# A nanobody against the exposed strands of HPr

The site on this HPr family phosphocarrier protein, from a Deltaproteobacteria bacterium, is a stretch of β-strands where glutamates and arginines lie side by side with only a few hydrophobic residues. A binder must compensate for the water it displaces from these charges and from the exposed backbone. Here the binder is a nanobody (VHH). All structures and effects on binding described below come from a prediction model, not from laboratory experiments.

Target sequence: MQTIERELTVLNKFGLHARSAATIVKELNKYKSKVVLKKGDAVVDGKSILDIITLNCPKGSRIVAEITGEDAADAIKALTELFANRFGEE

Starting nanobody: QVQLVETGGGLVQAGGSLRLSCAASGRTFSSLYIAWFRQAPGTEREFVALITVGGRTEYADSVKGRFVISRDNDKNMAYLQMNSLKSEDTAIYYCGAAEEIDINSPVRPSDFAYWGQGTQVTVSS

This is the structural model for those sequences.
């Protein structure tokens, strides 16, 4: 059982919105790990599209992912790549 | 590369307090795990306190309730407030930094890639 925290930066033009949130959830659902996303005092489920949108993360936002599970290392790697690739958007 | 510099060590009477500072330079401080370790003569480096990327803290049992780790990401600083000091707290204190740690495992010196030079804390009775 691993728990890993990593800071992620929102780099896509429109930030975390319905499309990018859906992309995140689709990828994270491949893993058994629990995913929590944090911004300031806000803490949301990283496998919930609505929760991600509610976090309110325009371009430039820094958030912390906390991933817990046996596949946490794989999940954080995949999530890091999604953020770095701007979720396939501008 | 990260460079770390500890300050604030010194001589203090038992029951007293000291505040250690760890100044970081190089890469983005907010993305690092920061820990304090200490080493008394003839012993191995011992975990004292950890503050994670997200601000979660962990302490060695021997210092719980007496020491407080904190960070100020705007200033690239971490701190260790040491209260109710005892003679057994006498040691060289080291600030360490890591890019990734499993926080459900014991915190070990081998988890940390970057280290400061250390600052001496001496607690007299």
């Amino acid at each position: 059982m691993q728990t890993i925290e990593r800071e992620l930066t929102v780099l896509n033009k429109f930030g975390l919105h319905a499309r990018s949130a859906a992309t995140i959830v689709k990828e994270l659902n491949k893993y058994k790990s629990k995913v929590v996303l944090k911004k300031g005092d806000a803490v949301v489920d990283g496998k919930s599209i609505l929760d991600i949108i509610t976090l309110n993360c325009p371009k430039g936002s820094r958030i912390v992912a906390e991933i817990t599970g046996e596949d946490a290392a794989d999940a954080i790697k995949a999530l890091t790549e999604l953020f770095a690739n701007r979720f396939g958007e501008e | 590369q990260v460079q770390l510099v500890e300050t604030g060590g010194g001589l203090v009477q038992a029951g007293g307090s000291l505040r250690l500072s760890c100044a970081a330079s190089g890469r983005t401080f907010s993305s690092l795990y920061i820990a304090w370790f200490r080493q008394a003569p003839g012993t191995e480096r011992e975990f004292v306190a950890l503050i994670t990327v997200g601000g979660r803290t962990e302490y060695a049992d021997s210092v719980k309730g007496r020491f407080v780790i904190s960070r100020d990401n705007d200033k690239n600083m971490a701190y260790l407030q040491m209260n109710s000091l005892k003679s057994e707290d006498t040691a060289i204190y080291y600030c360490g930094a890591a890019e990734e740690i499993d926080i459900n495992s014991p915190v070990r010196p081998s988890d940390f890639a970057y280290w400061g030079q250390g600052t001496q804390v001496t607690v007299s009775s």

Residues are numbered sequentially along each chain, not by an antibody scheme. Each trial mutates the current lead, initially the starting nanobody, and is compared with it.

## CDR1 and CDR2 at the charged strands

Trial 1 makes Arg56Tyr in CDR2, and predicted binding is much weaker. Arg56 forms salt bridges with target Glu5 and Glu66, although it also lies near target Lys38. The variant cannot be placed reliably, so its contacts are unknown, but losing two salt bridges plausibly costs more than relieving one repulsion gains.

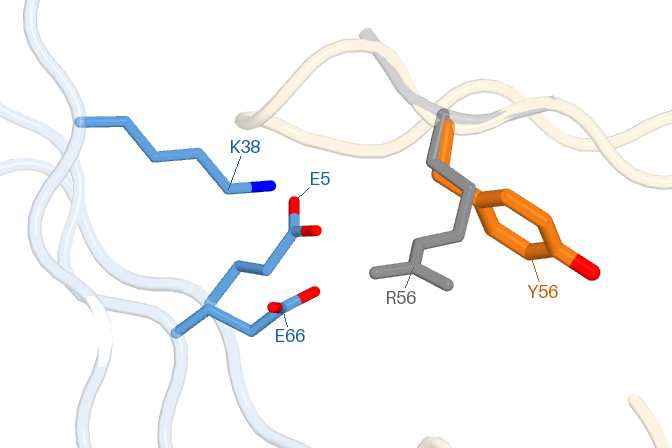
Arg56Tyr overlaid on the lead's pose near target Glu5, Lys38 and Glu66, with the old side chain gray, the new one orange and target residues blue. These views use one predicted model apiece and draw its polar contacts as dashes; only those that persist from model to model count as bonds in the text.

In trial 2, Ser30Phe+Gly54Leu+Ile101Val is predicted to be strongly deleterious. In the lead, Ser30 hydrogen-bonds to target Glu7 and Arg62, the Gly54 backbone bonds to target Glu5, and Ile101 in CDR3 only grazes target Thr3 and Ile4. No dependable pose emerges. Hydrophobic bulk may suit these polar contacts poorly, but no single mutation can be blamed.

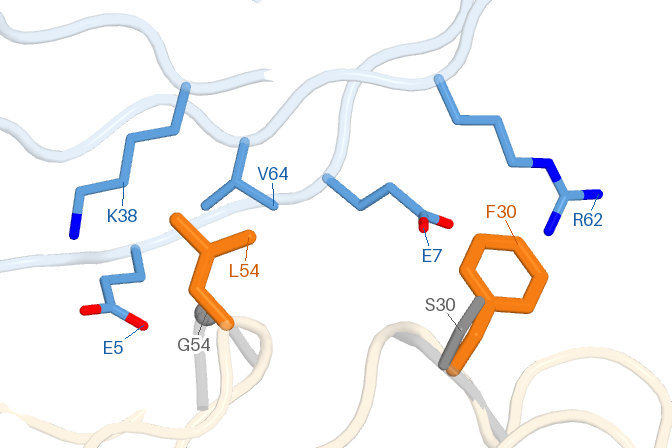
Gly54Leu and Ser30Phe overlaid on the lead's pose, with target Glu5, Glu7, Arg62 and Val64.

## CDR3 beside target Arg6

Trial 3, Glu100Tyr, greatly reduces predicted binding. Glu100 rests against target Ile4 and provides this lead's only salt bridge to target Arg6. The variant's placement is uncertain, but leaving that arginine without a charged partner is a likely cost.

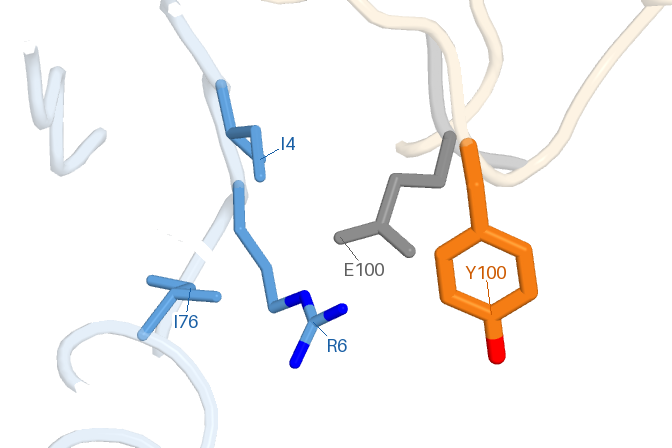
Glu100Tyr overlaid on the lead's pose, with target Ile4, Arg6 and Ile76.

Glu100Asp, in trial 4, is expected to reduce affinity. Aspartate keeps the charge but is one methylene shorter, and may reach target Arg6 and Ile4 less well. Retained charge could explain why the loss is smaller than with tyrosine, though there is no trustworthy pose to confirm it.

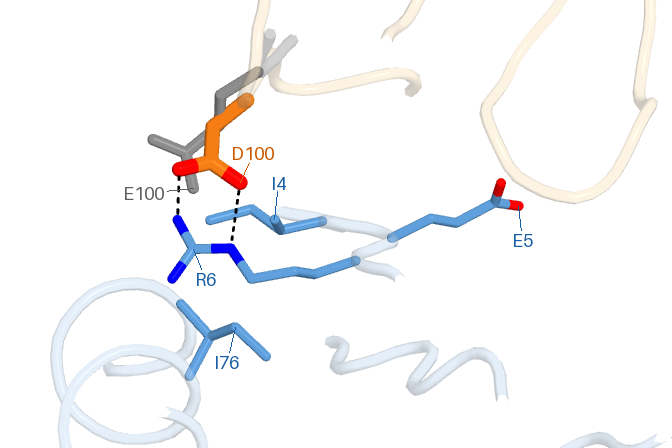
Glu100Asp beside target Ile4, Glu5 and Arg6.

## Along the strand from target Thr3 to Glu7

With Val53Leu in trial 5, predicted binding is weaker. Val53, in CDR2, sits against target Glu7 and Val64. Leucine is also hydrophobic, which suggests a problem of length or branching, but its contacts cannot be assigned.

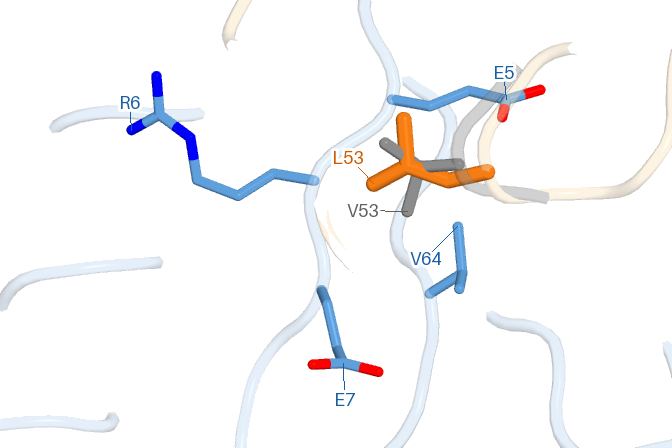
Val53Leu with target Glu5, Glu7 and Val64.

Trial 6 combines Tyr33Arg+Glu100Tyr+Ile103Val, and predicted binding is sharply reduced. In the lead, Tyr33 of CDR1 lies against target Glu5 and bonds to its backbone, while Ile103 of CDR3 pairs backbone to backbone with target Thr3. The variant has no settled pose. Glu100Tyr alone already causes a large predicted loss, so little can be learned about the other two mutations.

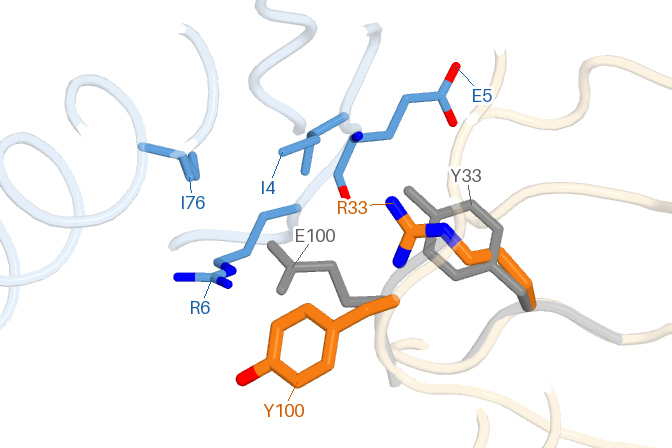
Glu100Tyr and Tyr33Arg overlaid on the lead's pose, with target Ile4, Glu5 and Arg6.

Asn104Lys, in trial 7, is predicted to be highly deleterious. Asn104 in CDR3 hydrogen-bonds to target Thr3. A long, charged lysine may fit poorly where a compact amide sat, although the model leaves its position unresolved.

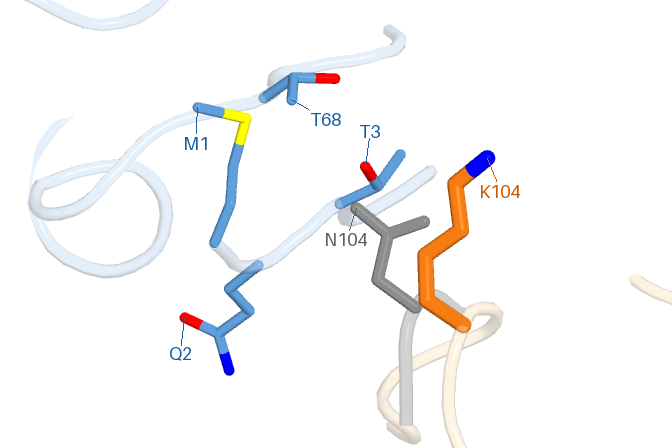
Asn104Lys near target Met1, Gln2, Thr3 and Thr68.

Trial 8 tests Ser30Arg in CDR1, which weakens predicted binding. The small serine hydroxyl can serve both acidic Glu7 and basic Arg62 on the target. Arginine could pair with the first but would repel the second, a possible explanation in the absence of a reliable pose.

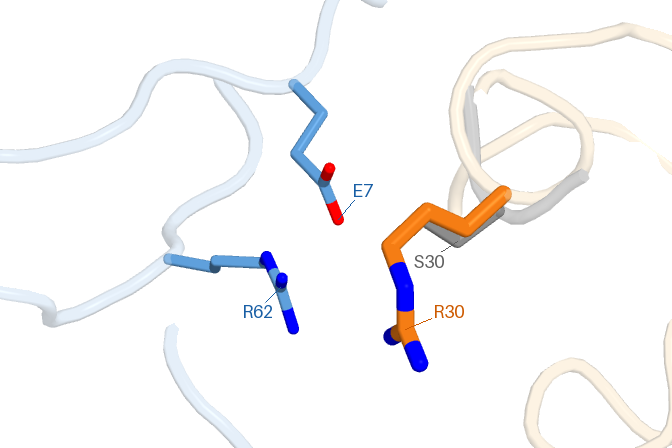
Ser30Arg with target Glu7 and Arg62.

In trial 9, Ile103Tyr is expected to reduce affinity substantially. Besides its backbone bond, Ile103 makes close contact with target Thr3. The variant is not placed with confidence, but a large ring might disturb this strand-like pairing.

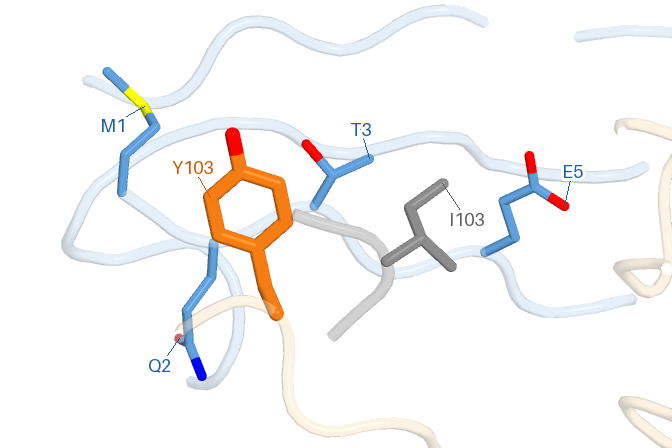
Ile103Tyr overlaid on the lead's pose, with target Gln2, Thr3 and Glu5.

## CDR2 around target Glu5

Trial 10 introduces Tyr33His+Gly54Phe+Arg56Asn, and predicted binding is far weaker. All three original residues contact target Glu5, and Arg56 also reaches target Glu66. The new contacts are undetermined. Disruption of this cluster is a reasonable inference, but the individual effects cannot be separated.

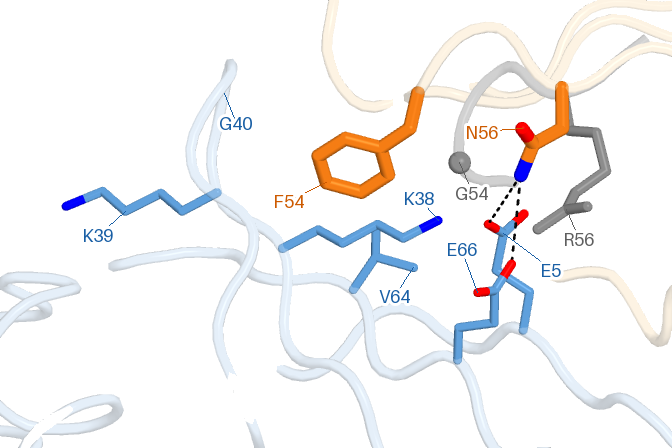
Gly54Phe and Arg56Asn with target Glu5, Lys38, Val64 and Glu66.

For Val53Met+Arg56Tyr+Asp102Gln, trial 11, predicted binding is greatly reduced. The mutations affect the contact of Val53 with target Glu7 and Val64, the Arg56 salt bridges, and the bond from Asp102 to the target Thr3 backbone. No convincing pose results, and Arg56Tyr, given trial 1, could account for the loss by itself.

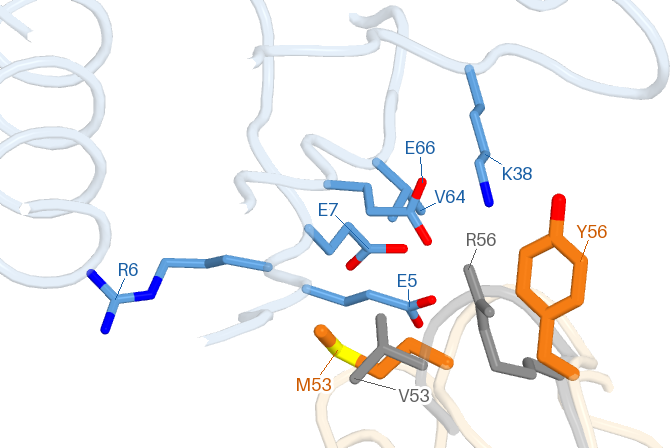
Val53Met and Arg56Tyr overlaid on the lead's pose, with target Glu5, Glu7, Val64 and Glu66.

Trial 12 makes Thr52Arg, and predicted binding is much stronger. A hydrogen bond from threonine to target Glu5 becomes a salt bridge, and the positive guanidinium group probably complements this carboxylate better than a hydroxyl does.

The surrounding interface also adjusts. Binder Glu99 gains a salt bridge to target Arg6, binder Glu100 settles against that same arginine, and binder Tyr33 shifts its hydrogen bond from the backbone of target Glu5 to the side chain. Ser30 loses its bond to target Glu7, and Val53 its contact with target Val64. The Thr52Arg variant becomes the current lead.

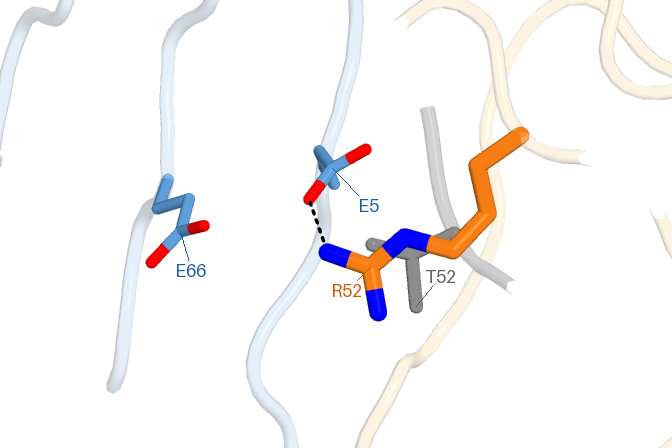
Thr52Arg with target Glu5 and Glu66.

## CDR1 and CDR3 on the flanks of the site

In trial 13, Ser31Arg+Asp102Tyr+Pro109Glu reduces predicted binding. Ser31 lies against target Glu7 and hydrogen-bonds to it, whereas Arg31 here only brushes target Glu7 and Thr9. Tyr102 gives up the bond to the target Thr3 backbone, keeps contact with target Gln2 and adds target Ile4. Binder position 109 has no persistent target contact in either form. The lost hydrogen bonds may matter, but this trial isolates no cause, and the lead is retained.

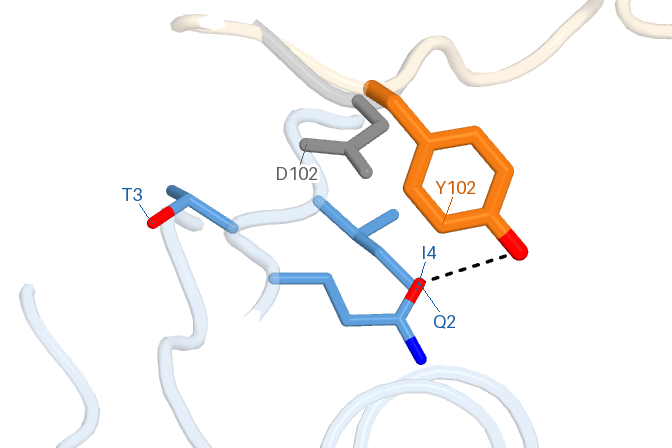
Asp102Tyr with target Gln2, Thr3 and Ile4.

Trial 14, Phe29Asp+Ser31Arg+Glu100Phe, is expected to enhance affinity. Where Phe29 made no lasting contact, Asp29 bonds through its backbone to target Thr9. Arg31 now engages target Glu7 through a salt bridge, a backbone hydrogen bond and close packing, despite lying near target Arg62. Binder Ser30 trades its bond to target Arg62 for contact with target Glu7 and bonds to the backbone and side chain of target Thr9.

In CDR3, Phe100 still lies against target Ile4 and Arg6 but cannot form the salt bridge. That loss may be affordable here, unlike in trial 3, because binder Glu99 now pairs with the arginine. The credit belongs to the three mutations as a set, and all join Thr52Arg in the current lead.

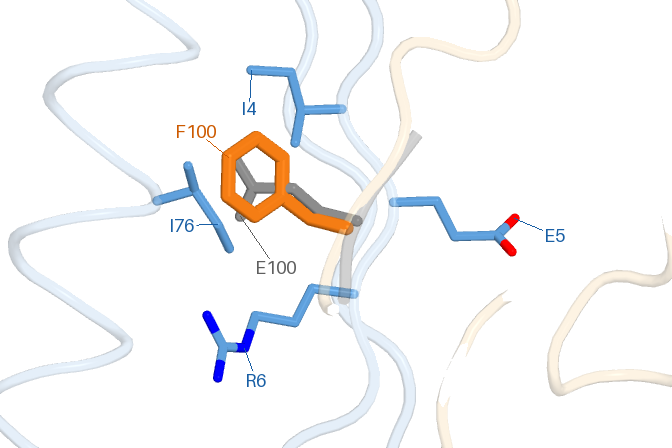
Glu100Phe with target Ile4, Arg6 and Ile76.

With Asp29Thr+Ser30Thr+Arg31His in trial 15, predicted binding is much weaker. Thr29 loses touch with the target, Thr30 makes just a backbone bond to target Arg62, and His31 scarcely reaches target Glu7. Farther away, Tyr33 loses a bond to the target Glu5 backbone, a contact that comes and goes between models, and Asp102 parts from target Gln2. Collapse of the CDR1 network on target Glu7 and Thr9 is the likely cause, and none of these mutations is kept.

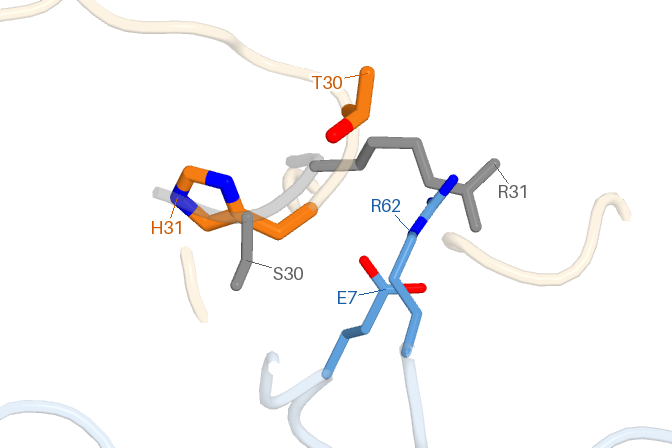
Ser30Thr and Arg31His near target Glu7 and Arg62, with the lead overlaid on the variant's pose.

Trial 16 tests Asp102Tyr alone, and it is predicted to be beneficial. Aspartate touches target Gln2 and bonds to the target Thr3 backbone, whereas tyrosine lies across target Gln2 and Ile4. The ring's broader contact appears to outweigh that lost bond, along with those from Asn104 to target Thr3 and from Tyr33 to the target Glu5 backbone. The setback in trial 13 therefore probably reflects the accompanying mutations or the different lead. Asp102Tyr is carried forward.

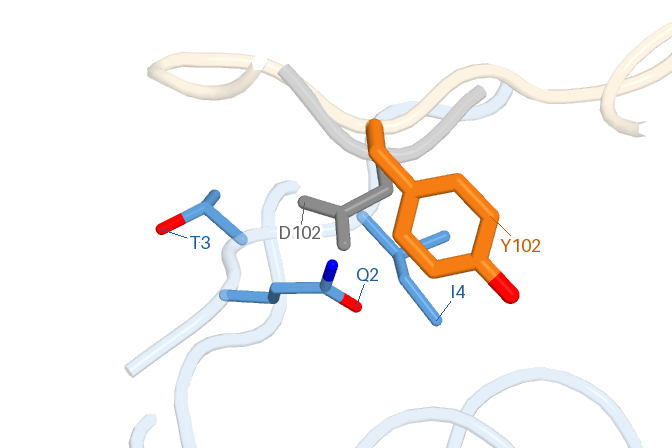
Asp102Tyr beside target Gln2, Thr3 and Ile4.

## The interface as a whole

The best design overall carries Phe29Asp+Ser31Arg+Thr52Arg+Glu100Phe+Asp102Tyr. Its predicted binding is much stronger than that of the starting nanobody, and its interface is modelled with confidence.

Final nanobody: QVQLVETGGGLVQAGGSLRLSCAASGRTDSRLYIAWFRQAPGTEREFVALIRVGGRTEYADSVKGRFVISRDNDKNMAYLQMNSLKSEDTAIYYCGAAEFIYINSPVRPSDFAYWGQGTQVTVSS

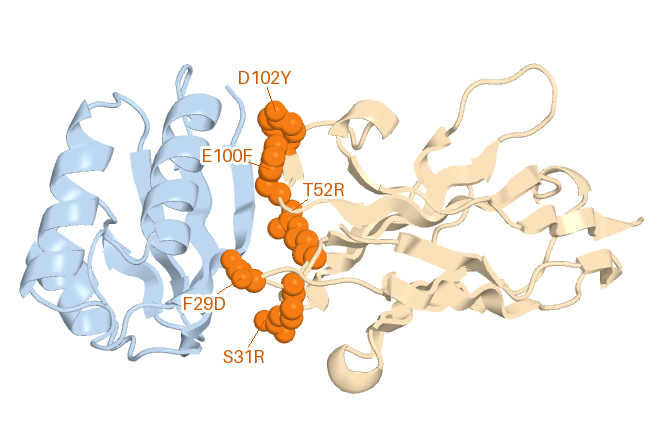
The final complex, with the target pale blue, the binder pale orange and side chains that differ from the start as orange spheres.

The predictions favor a binder that follows the target from Gln2 to Thr9, pairing with its backbone and answering its alternating charges. Binder Arg52 meets target Glu5 with help from binder Tyr33, binder Glu99 meets target Arg6, and binder Arg31 meets target Glu7. In CDR3, Ile101 and Ile103 make backbone bonds to target Glu5 and Thr3, while aromatic rings at 100 and 102 cover target Gln2, Ile4 and Arg6. In CDR1, the backbone at 29 and a small serine at 30 hold target Thr9. Of the retained mutations, only Thr52Arg and Asp102Tyr have support from single-mutation trials.

The predictions disfavor arginine at binder position 30, leucine at 53, tyrosine at 103 and lysine at 104, as well as replacing Glu100 while nothing else pairs with target Arg6. They also argue against tyrosine in place of Arg56, although that arginine is not among the final contacts. These cautions come from the starting nanobody and may shift as neighboring residues change.